# Substitutions in a minibinder against a TfoX/Sxy family protein

The starting design was a 79-residue minibinder that laid its second and third helices against a mostly helical surface of its target, a TfoX/Sxy family protein from Pseudomonadota. All structures and outcomes here were computed rather than measured, and real binding may differ.

Target sequence: MTDPESISDLKSLGPKSQEMLARAGIRSVEQLRKLGSVSAYVLARRANPKASLNLLWALESALSGEPWQEVARTHRSSLLLALEERERDGAPPEFGVADDGNVRVQAAR

Starting design: SNPNSIPSEKDYERLLKEAFKELQEVLRKGSSKVSKKEAKSYKDDFIKLFNYMKKKKIPIERAREVLNEYIDSFKDDLQ

Here is the predicted structure of the unmutated complex.
């Protein structure tokens, strides 16, 4: 079965979520897959300051295939930790340690 | 970075006590939408998150932000 090509084909993303992603310049599943759920959420929130964590659950759901309710139940802490590390570090040059003592960035799915 | 923000065990204990109390209140207020089993799972997950950050010696204010984000995420889910 072929993967969806456009974010409009993703079942976990409602119309408002798709609009927020489009405003952030994320229009294809390939873009979303390359970014990952956490990075895509960061970009979307910059373009849509009222974006809620429901969008993060939905983005991870779209990539992993898990229902968004399960994502919110079972991956909540790991996604929020990854989000915090992403927002604090921005661009970790190594295993997440910079000259100023930044923490490691842990990859999210 | 915060080189003067090296946390002590007591700093982490105080953080957990305060944040966990707030989590319990949010889950209690949402008890019509969150089962007792689900609430226990969220509390266990919260403790796991805290222990991870303590093990990694995450600065207190950064750890507080993550725990607050966790707590606040239920306002989005329980509306």
């Amino acid at each position: 079965m072929t993967d969806p090509e456009s974010i409009s084909d993703l079942k976990s993303l409602g119309p408002k979520s798709q609009e927020m992603l489009a405003r952030a310049g994320i229009r294809s599943v390939e873009q979303l897959r390359k970014l990952g759920s956490v990075s895509a959420y960061v970009l979307a929130r910059r373009a849509n300051p009222k974006a809620s964590l429901n969008l993060l659950w939905a983005l991870e759901s779209a990539l992993s295939g898990e229902p968004w309710q399960e994502v919110a139940r079972t991956h909540r802490s790991s996604l929020l930790l990854a989000l915090e590390e992403r927002e604090r570090d921005g661009a970790p040059p190594e295993f997440g340690v910079a000259d100023d003592g930044n923490v490691r960035v842990q990859a999210a799915r | 970075s915060n080189p003067n923000s090296i946390p002590s065990e007591k700093d982490y204990e105080r953080l957990l006590k305060e944040a966990f109390k707030e989590l319990q209140e949010v889950l209690r207020k949402g008890s019509s939408k969150v089962s007792k089993k689900e609430a226990k799972s969220y509390k266990d997950d919260f403790i796991k998150l805290f222990n991870y950050m303590k093990k990694k010696k995450i600065p207190i204010e950064r750890a507080r932000e993550v725990l607050n984000e966790y707590i606040d995420s239920f306002k989005d889910d329980l509306q």

At the center, binder Leu49, Tyr52 and Tyr70 covered a patch formed by target Ser77, Leu80 and Leu81, while binder Ser73, Phe74 and Asp77 gathered around target Arg76. Salt bridges lined the edges. Each variant was compared with the baseline, the best design up to that point.

## Met53Phe + Ser73Trp

Binder Met53, in helix 2, grazed target Leu81, while Ser73, in helix 3, rested against target Leu53 and hydrogen-bonded to target Arg76. The binder bearing Met53Phe + Ser73Trp was predicted to stick less well than the baseline. It had no reliable pose, and either larger side chain may have crowded the interface.

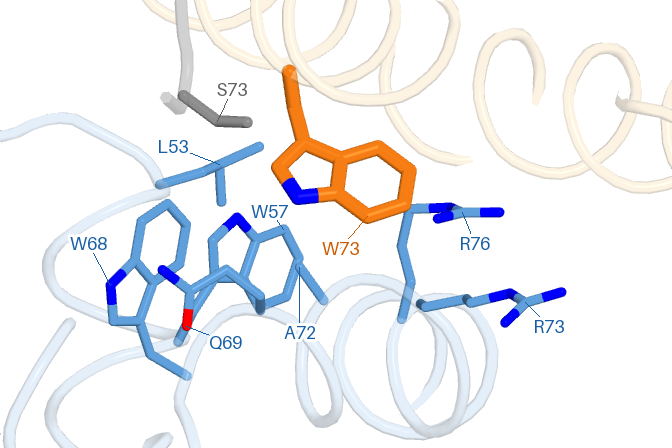
Ser73Trp near target Leu53, Trp57 and Arg76, with the old side chain gray, the new one orange and target residues blue. These views use one predicted model apiece and draw its polar contacts as dashes; some don't hold up in repeat predictions, and the text doesn't count them.

## Ser73Asn

Ser73Asn alone replaced the hydroxyl bonded to target Arg76 with an amide. This disfavored predicted binding and left the binder's placement uncertain. Asparagine and tryptophan are both larger than serine, so space here may be limited.

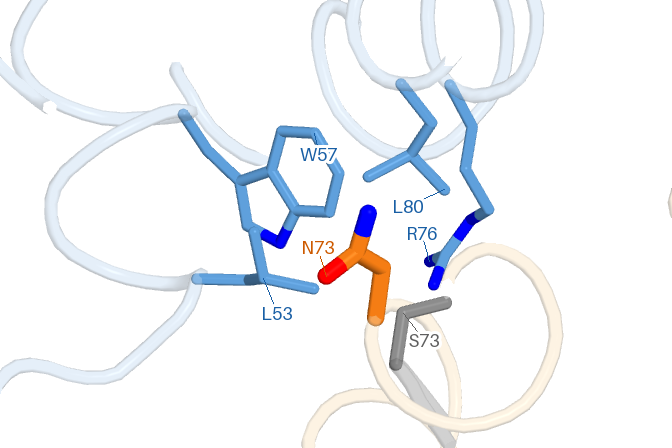
Ser73Asn overlaid on the earlier pose, near target Leu53 and Arg76.

## Asp77Trp

Binder Asp77, in helix 3, hydrogen-bonded to target Trp57 and formed a salt bridge with target Arg76. The Asp77Trp substitution reduced predicted affinity. No dependable pose emerged, but losing the charge that paired with the arginine was a plausible cause.

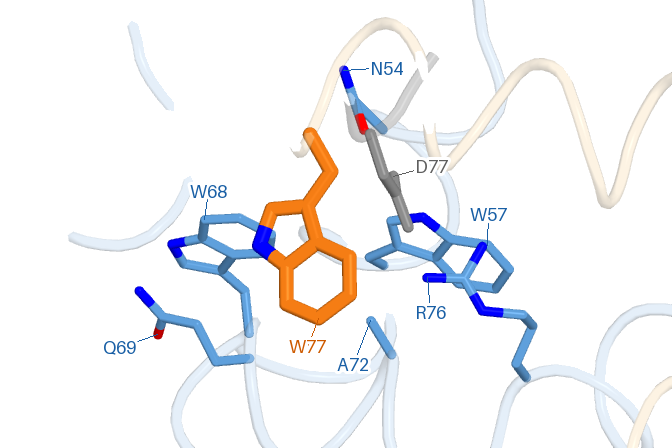
Asp77Trp beside target Trp57, Trp68 and Arg76.

## Asp77Glu

Asp77Glu lengthened the acid facing target Trp57 and Arg76 by one methylene. This variant was expected to hold the target better and became the baseline. Glutamate kept both interactions, so the contacts alone did not explain the gain, though extra reach may have eased their geometry.

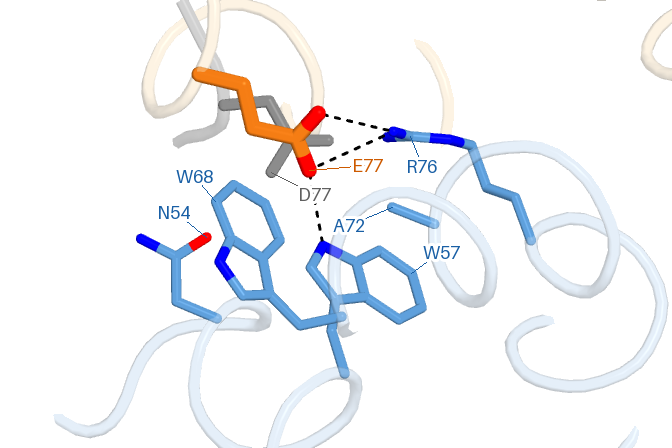
Asp77Glu beside target Trp57 and Arg76.

## Tyr42Gln + Leu49Tyr

In binder helix 2, Tyr42 leaned on target Arg73, and Leu49 on target Ser77 and Leu81. Together, Tyr42Gln + Leu49Tyr strongly disfavored modelled binding. The complex could not be placed with confidence, and the effects of removing one ring and adding another could not be separated.

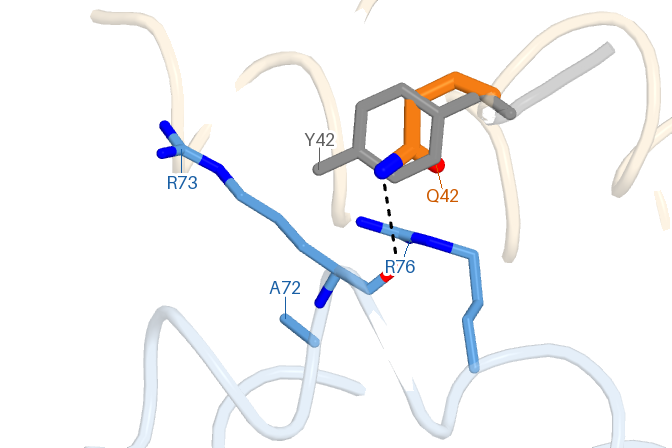
Tyr42Gln near target Ala72, Arg73 and Arg76.

## Tyr52Phe

In the baseline, binder Tyr52 reached from helix 2 to touch target Leu81 and hydrogen-bond to target Glu85. Tyr52Phe sharply reduced predicted affinity. Its pose was unresolved, but phenylalanine lacks only the hydroxyl, suggesting that the hydrogen bond mattered.

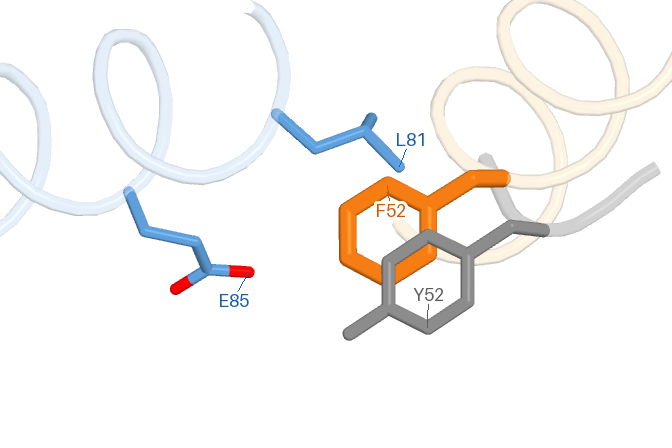
Tyr52Phe beside target Leu81 and Glu85.

## Leu49Gln

Leu49Gln put a polar amide where the binder's leucine met target Ser77 and Leu81. The variant was predicted to stick far less well than the baseline, with no trustworthy pose. Burying an amide without hydrogen-bond partners is costly, which may explain the loss.

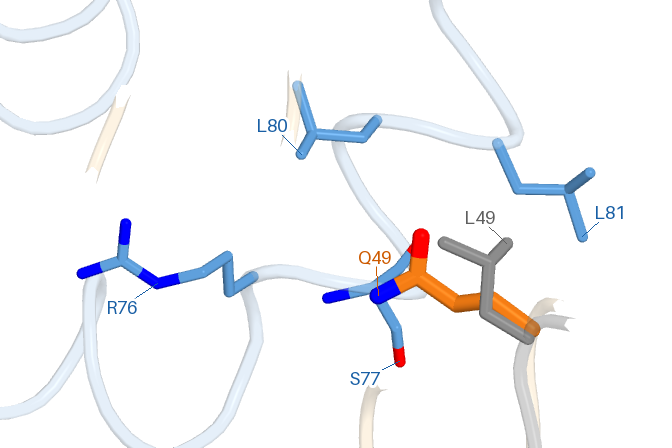
Leu49Gln overlaid on the earlier pose, near target Ser77, Leu80 and Leu81.

## Leu49Phe

Leu49Phe offered target Ser77 and Leu81 an aromatic ring in place of the same leucine. It heavily disfavored computed binding and gave no clear arrangement. Hydrophobicity alone seemed insufficient, and the site probably also required leucine's size and shape.

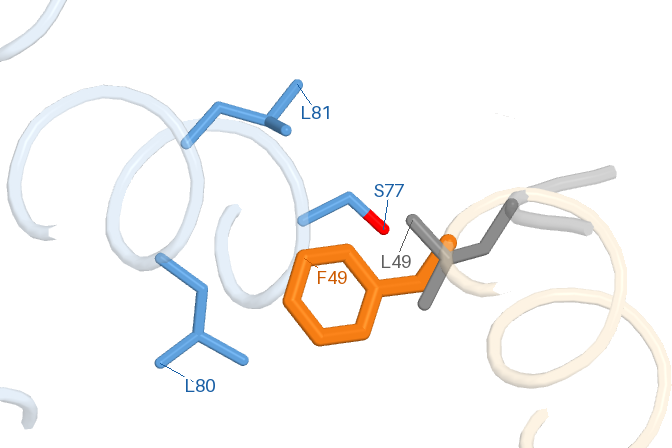
Leu49Phe facing target Ser77, Leu80 and Leu81.

## Glu38Asp + Phe74Gln

Binder Glu38, in helix 2, only brushed target Arg73 in this baseline, while Phe74, in helix 3, lay against target Arg76. Glu38Asp + Phe74Gln greatly lowered expected affinity, and the new contacts were uncertain. Lost nonpolar packing on Arg76 was one possible cause, but neither substitution was tried alone.

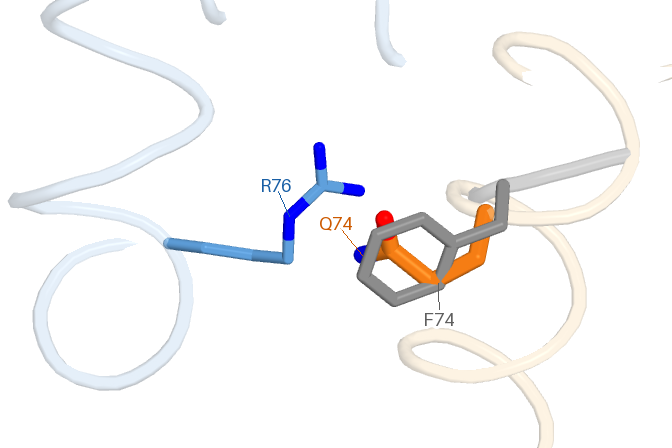
Phe74Gln overlaid on the earlier pose, beside target Arg76.

## Glu77Leu

Glu77Leu removed the binder carboxylate that engaged target Trp57 and Arg76. The variant was modelled as holding the target far more weakly than the baseline, without a settled pose. Like tryptophan, leucine cannot form a salt bridge, so this position appeared to need an acid.

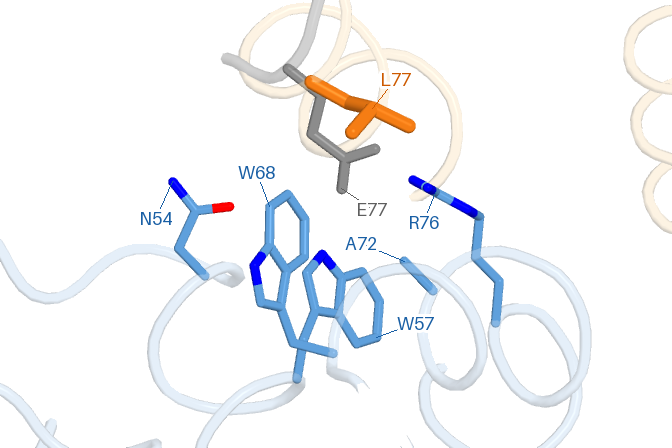
Glu77Leu overlaid on the earlier pose, near target Trp57 and Arg76.

## Ile58Tyr

Ile58, in the loop between binder helices 2 and 3, made glancing contact with target Glu84 and Arg88. Ile58Tyr favored predicted binding and joined Asp77Glu in the baseline. The tyrosine met target Leu81 and hydrogen-bonded to target Glu85, probably suiting a boundary between nonpolar and charged surface. A backbone hydrogen bond also appeared between binder Ser73 and target Arg76.

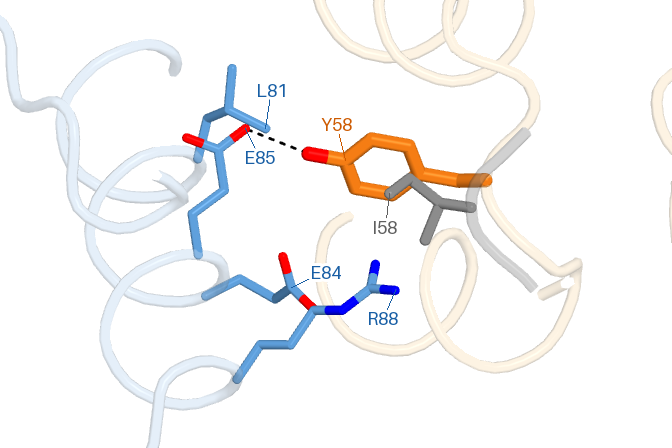
Ile58Tyr near target Leu81, Glu84, Glu85 and Arg88.

## Tyr42Glu

Tyr42Glu exchanged the binder ring resting on target Arg73 for an acid. The substitution cut predicted affinity steeply and yielded no credible pose. Although glutamate can pair with arginine, charge apparently could not replace the ring's packing.

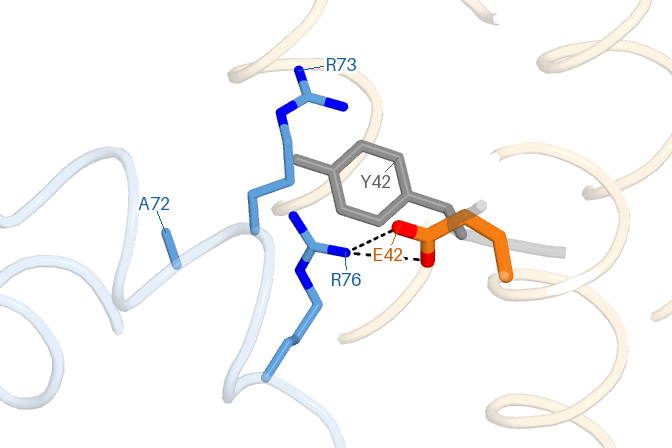
Tyr42Glu beside target Ala72, Arg73 and Arg76.

## Val66Lys

Binder Val66, in helix 3, sat against target Glu84. The binder bearing Val66Lys was expected to stick much less well than the baseline, and its position was unclear. Despite the nearby acid, a long charged chain may have fitted poorly beside target Leu80 and Leu81.

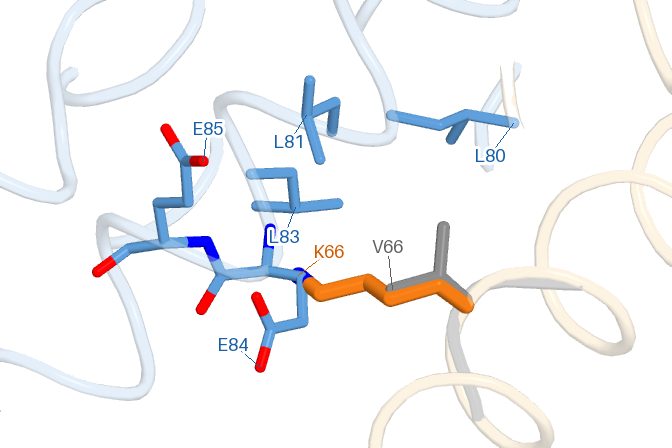
Val66Lys overlaid on the earlier pose, near target Leu80, Leu81 and Glu84.

## Leu49Tyr

Leu49Tyr, now alone, replaced the binder leucine touching target Ser77 and Leu81. It strongly disfavored predicted binding, leaving no reliable pose. This substitution could therefore have accounted for the earlier loss alongside Tyr42Gln, and its ring, like phenylalanine's, was probably too bulky.

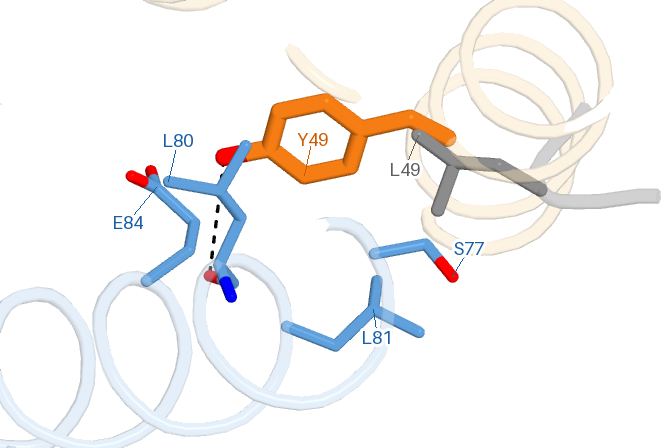
Leu49Tyr facing target Ser77, Leu80 and Leu81.

## Glu69Arg

Binder Glu69, in helix 3, formed a salt bridge with target Arg45 and touched target Leu53. Glu69Arg enhanced computed affinity and was carried forward. The arginine lay against target Leu83 and paired with target Glu87. These contacts seemingly outweighed both the like charge of nearby target Arg45 and the loss of the backbone hydrogen bond between binder Ser73 and target Arg76.

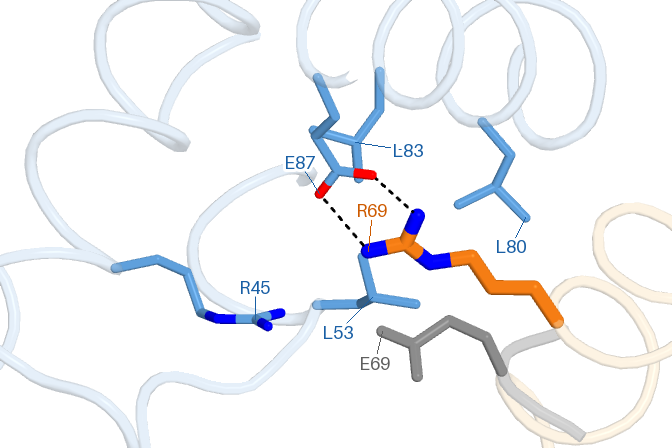
Glu69Arg among target Arg45, Leu53, Leu83 and Glu87.

## Tyr58Gly

In this baseline, binder Tyr58 only skimmed target Leu81, Glu84 and Glu85. The Tyr58Gly variant was predicted to hold the target far less well. Glycine made no lasting contact, the binder shifted, and its Arg62 lost packing against target Glu84 and Arg88. Even a lightly touching tyrosine may have steadied the loop, which glycine would leave more flexible.

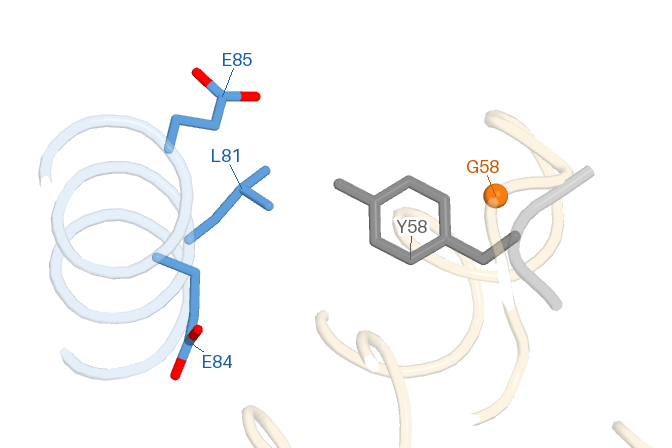
Tyr58Gly near target Leu81, Glu84 and Glu85.

## Glu65Arg + Phe74Ile

In binder helix 3, Glu65 had no consistent target contact, while Phe74 lay against target Arg76. Glu65Arg + Phe74Ile favored modelled binding, and both were kept. Arg65 formed a salt bridge with target Glu84, and Ile74 preserved the packing on Arg76.

The pose also shifted. Binder Arg62 gained a salt bridge with target Glu85, and binder Arg69 reached target Leu80. Meanwhile, binder Tyr42 left target Arg73, and target Ser77 lost its backbone hydrogen bond to binder Asp45 and its packing with binder Tyr70. Better charge matching may have helped, but neither substitution could be credited alone.

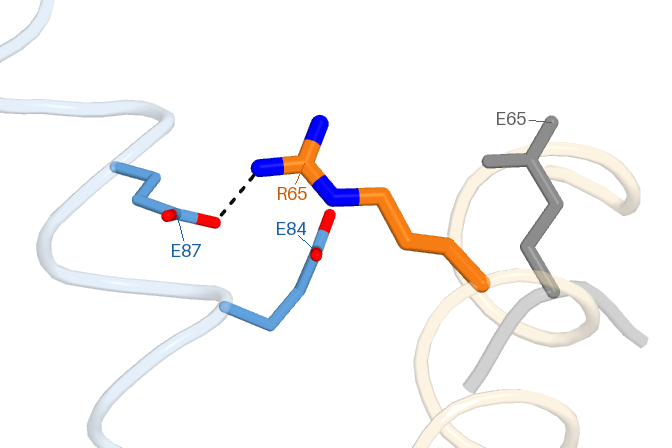
Glu65Arg near target Glu84 and Glu87.

## The resulting design

The best design carried Ile58Tyr + Glu65Arg + Glu69Arg + Phe74Ile + Asp77Glu. It was predicted to bind far better than the starting design, with a confidently modelled interface.

Final design: SNPNSIPSEKDYERLLKEAFKELQEVLRKGSSKVSKKEAKSYKDDFIKLFNYMKKKKYPIERARRVLNRYIDSIKDELQ

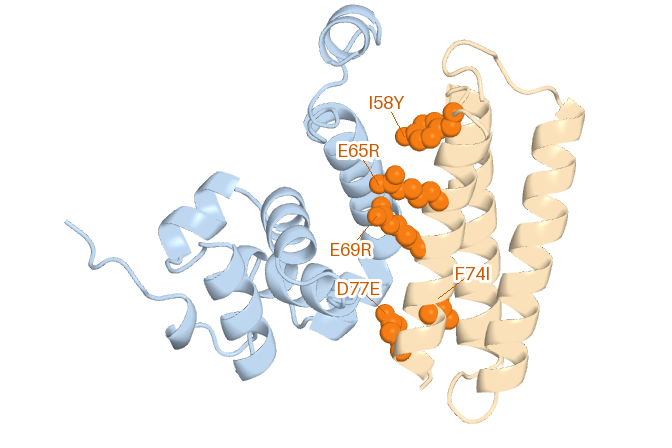
The final complex, with the target pale blue, the binder pale orange and side chains that differ from the start as orange spheres.

## What this target wants from a binder

The predictions favored a closely fitted nonpolar center on and beside target Leu80 and Leu81, supplied by binder Leu49, Met53, Val66 and Tyr70. At its border, they favored tyrosines at binder positions 52 and 58, able to cover target Leu81 while offering a hydroxyl to target Glu85.

The two ends called for opposite charges. Target Glu84, Glu85 and Glu87 were matched by arginines at binder positions 62, 65 and 69. Target Arg76 was best served by an acid at binder position 77, preferably glutamate, with a small serine at 73 and a nonpolar side chain at 74. Binder Asp45 added a hydrogen bond to target Ser77.

The binder changes to avoid, by these predictions, were an amide or ring at 49, loss of the hydroxyl at 52, glycine at 58, lysine at 66, larger residues at 73 and hydrophobic ones at 77. Glutamate at 42 was also disfavored while that position's tyrosine rested on target Arg73.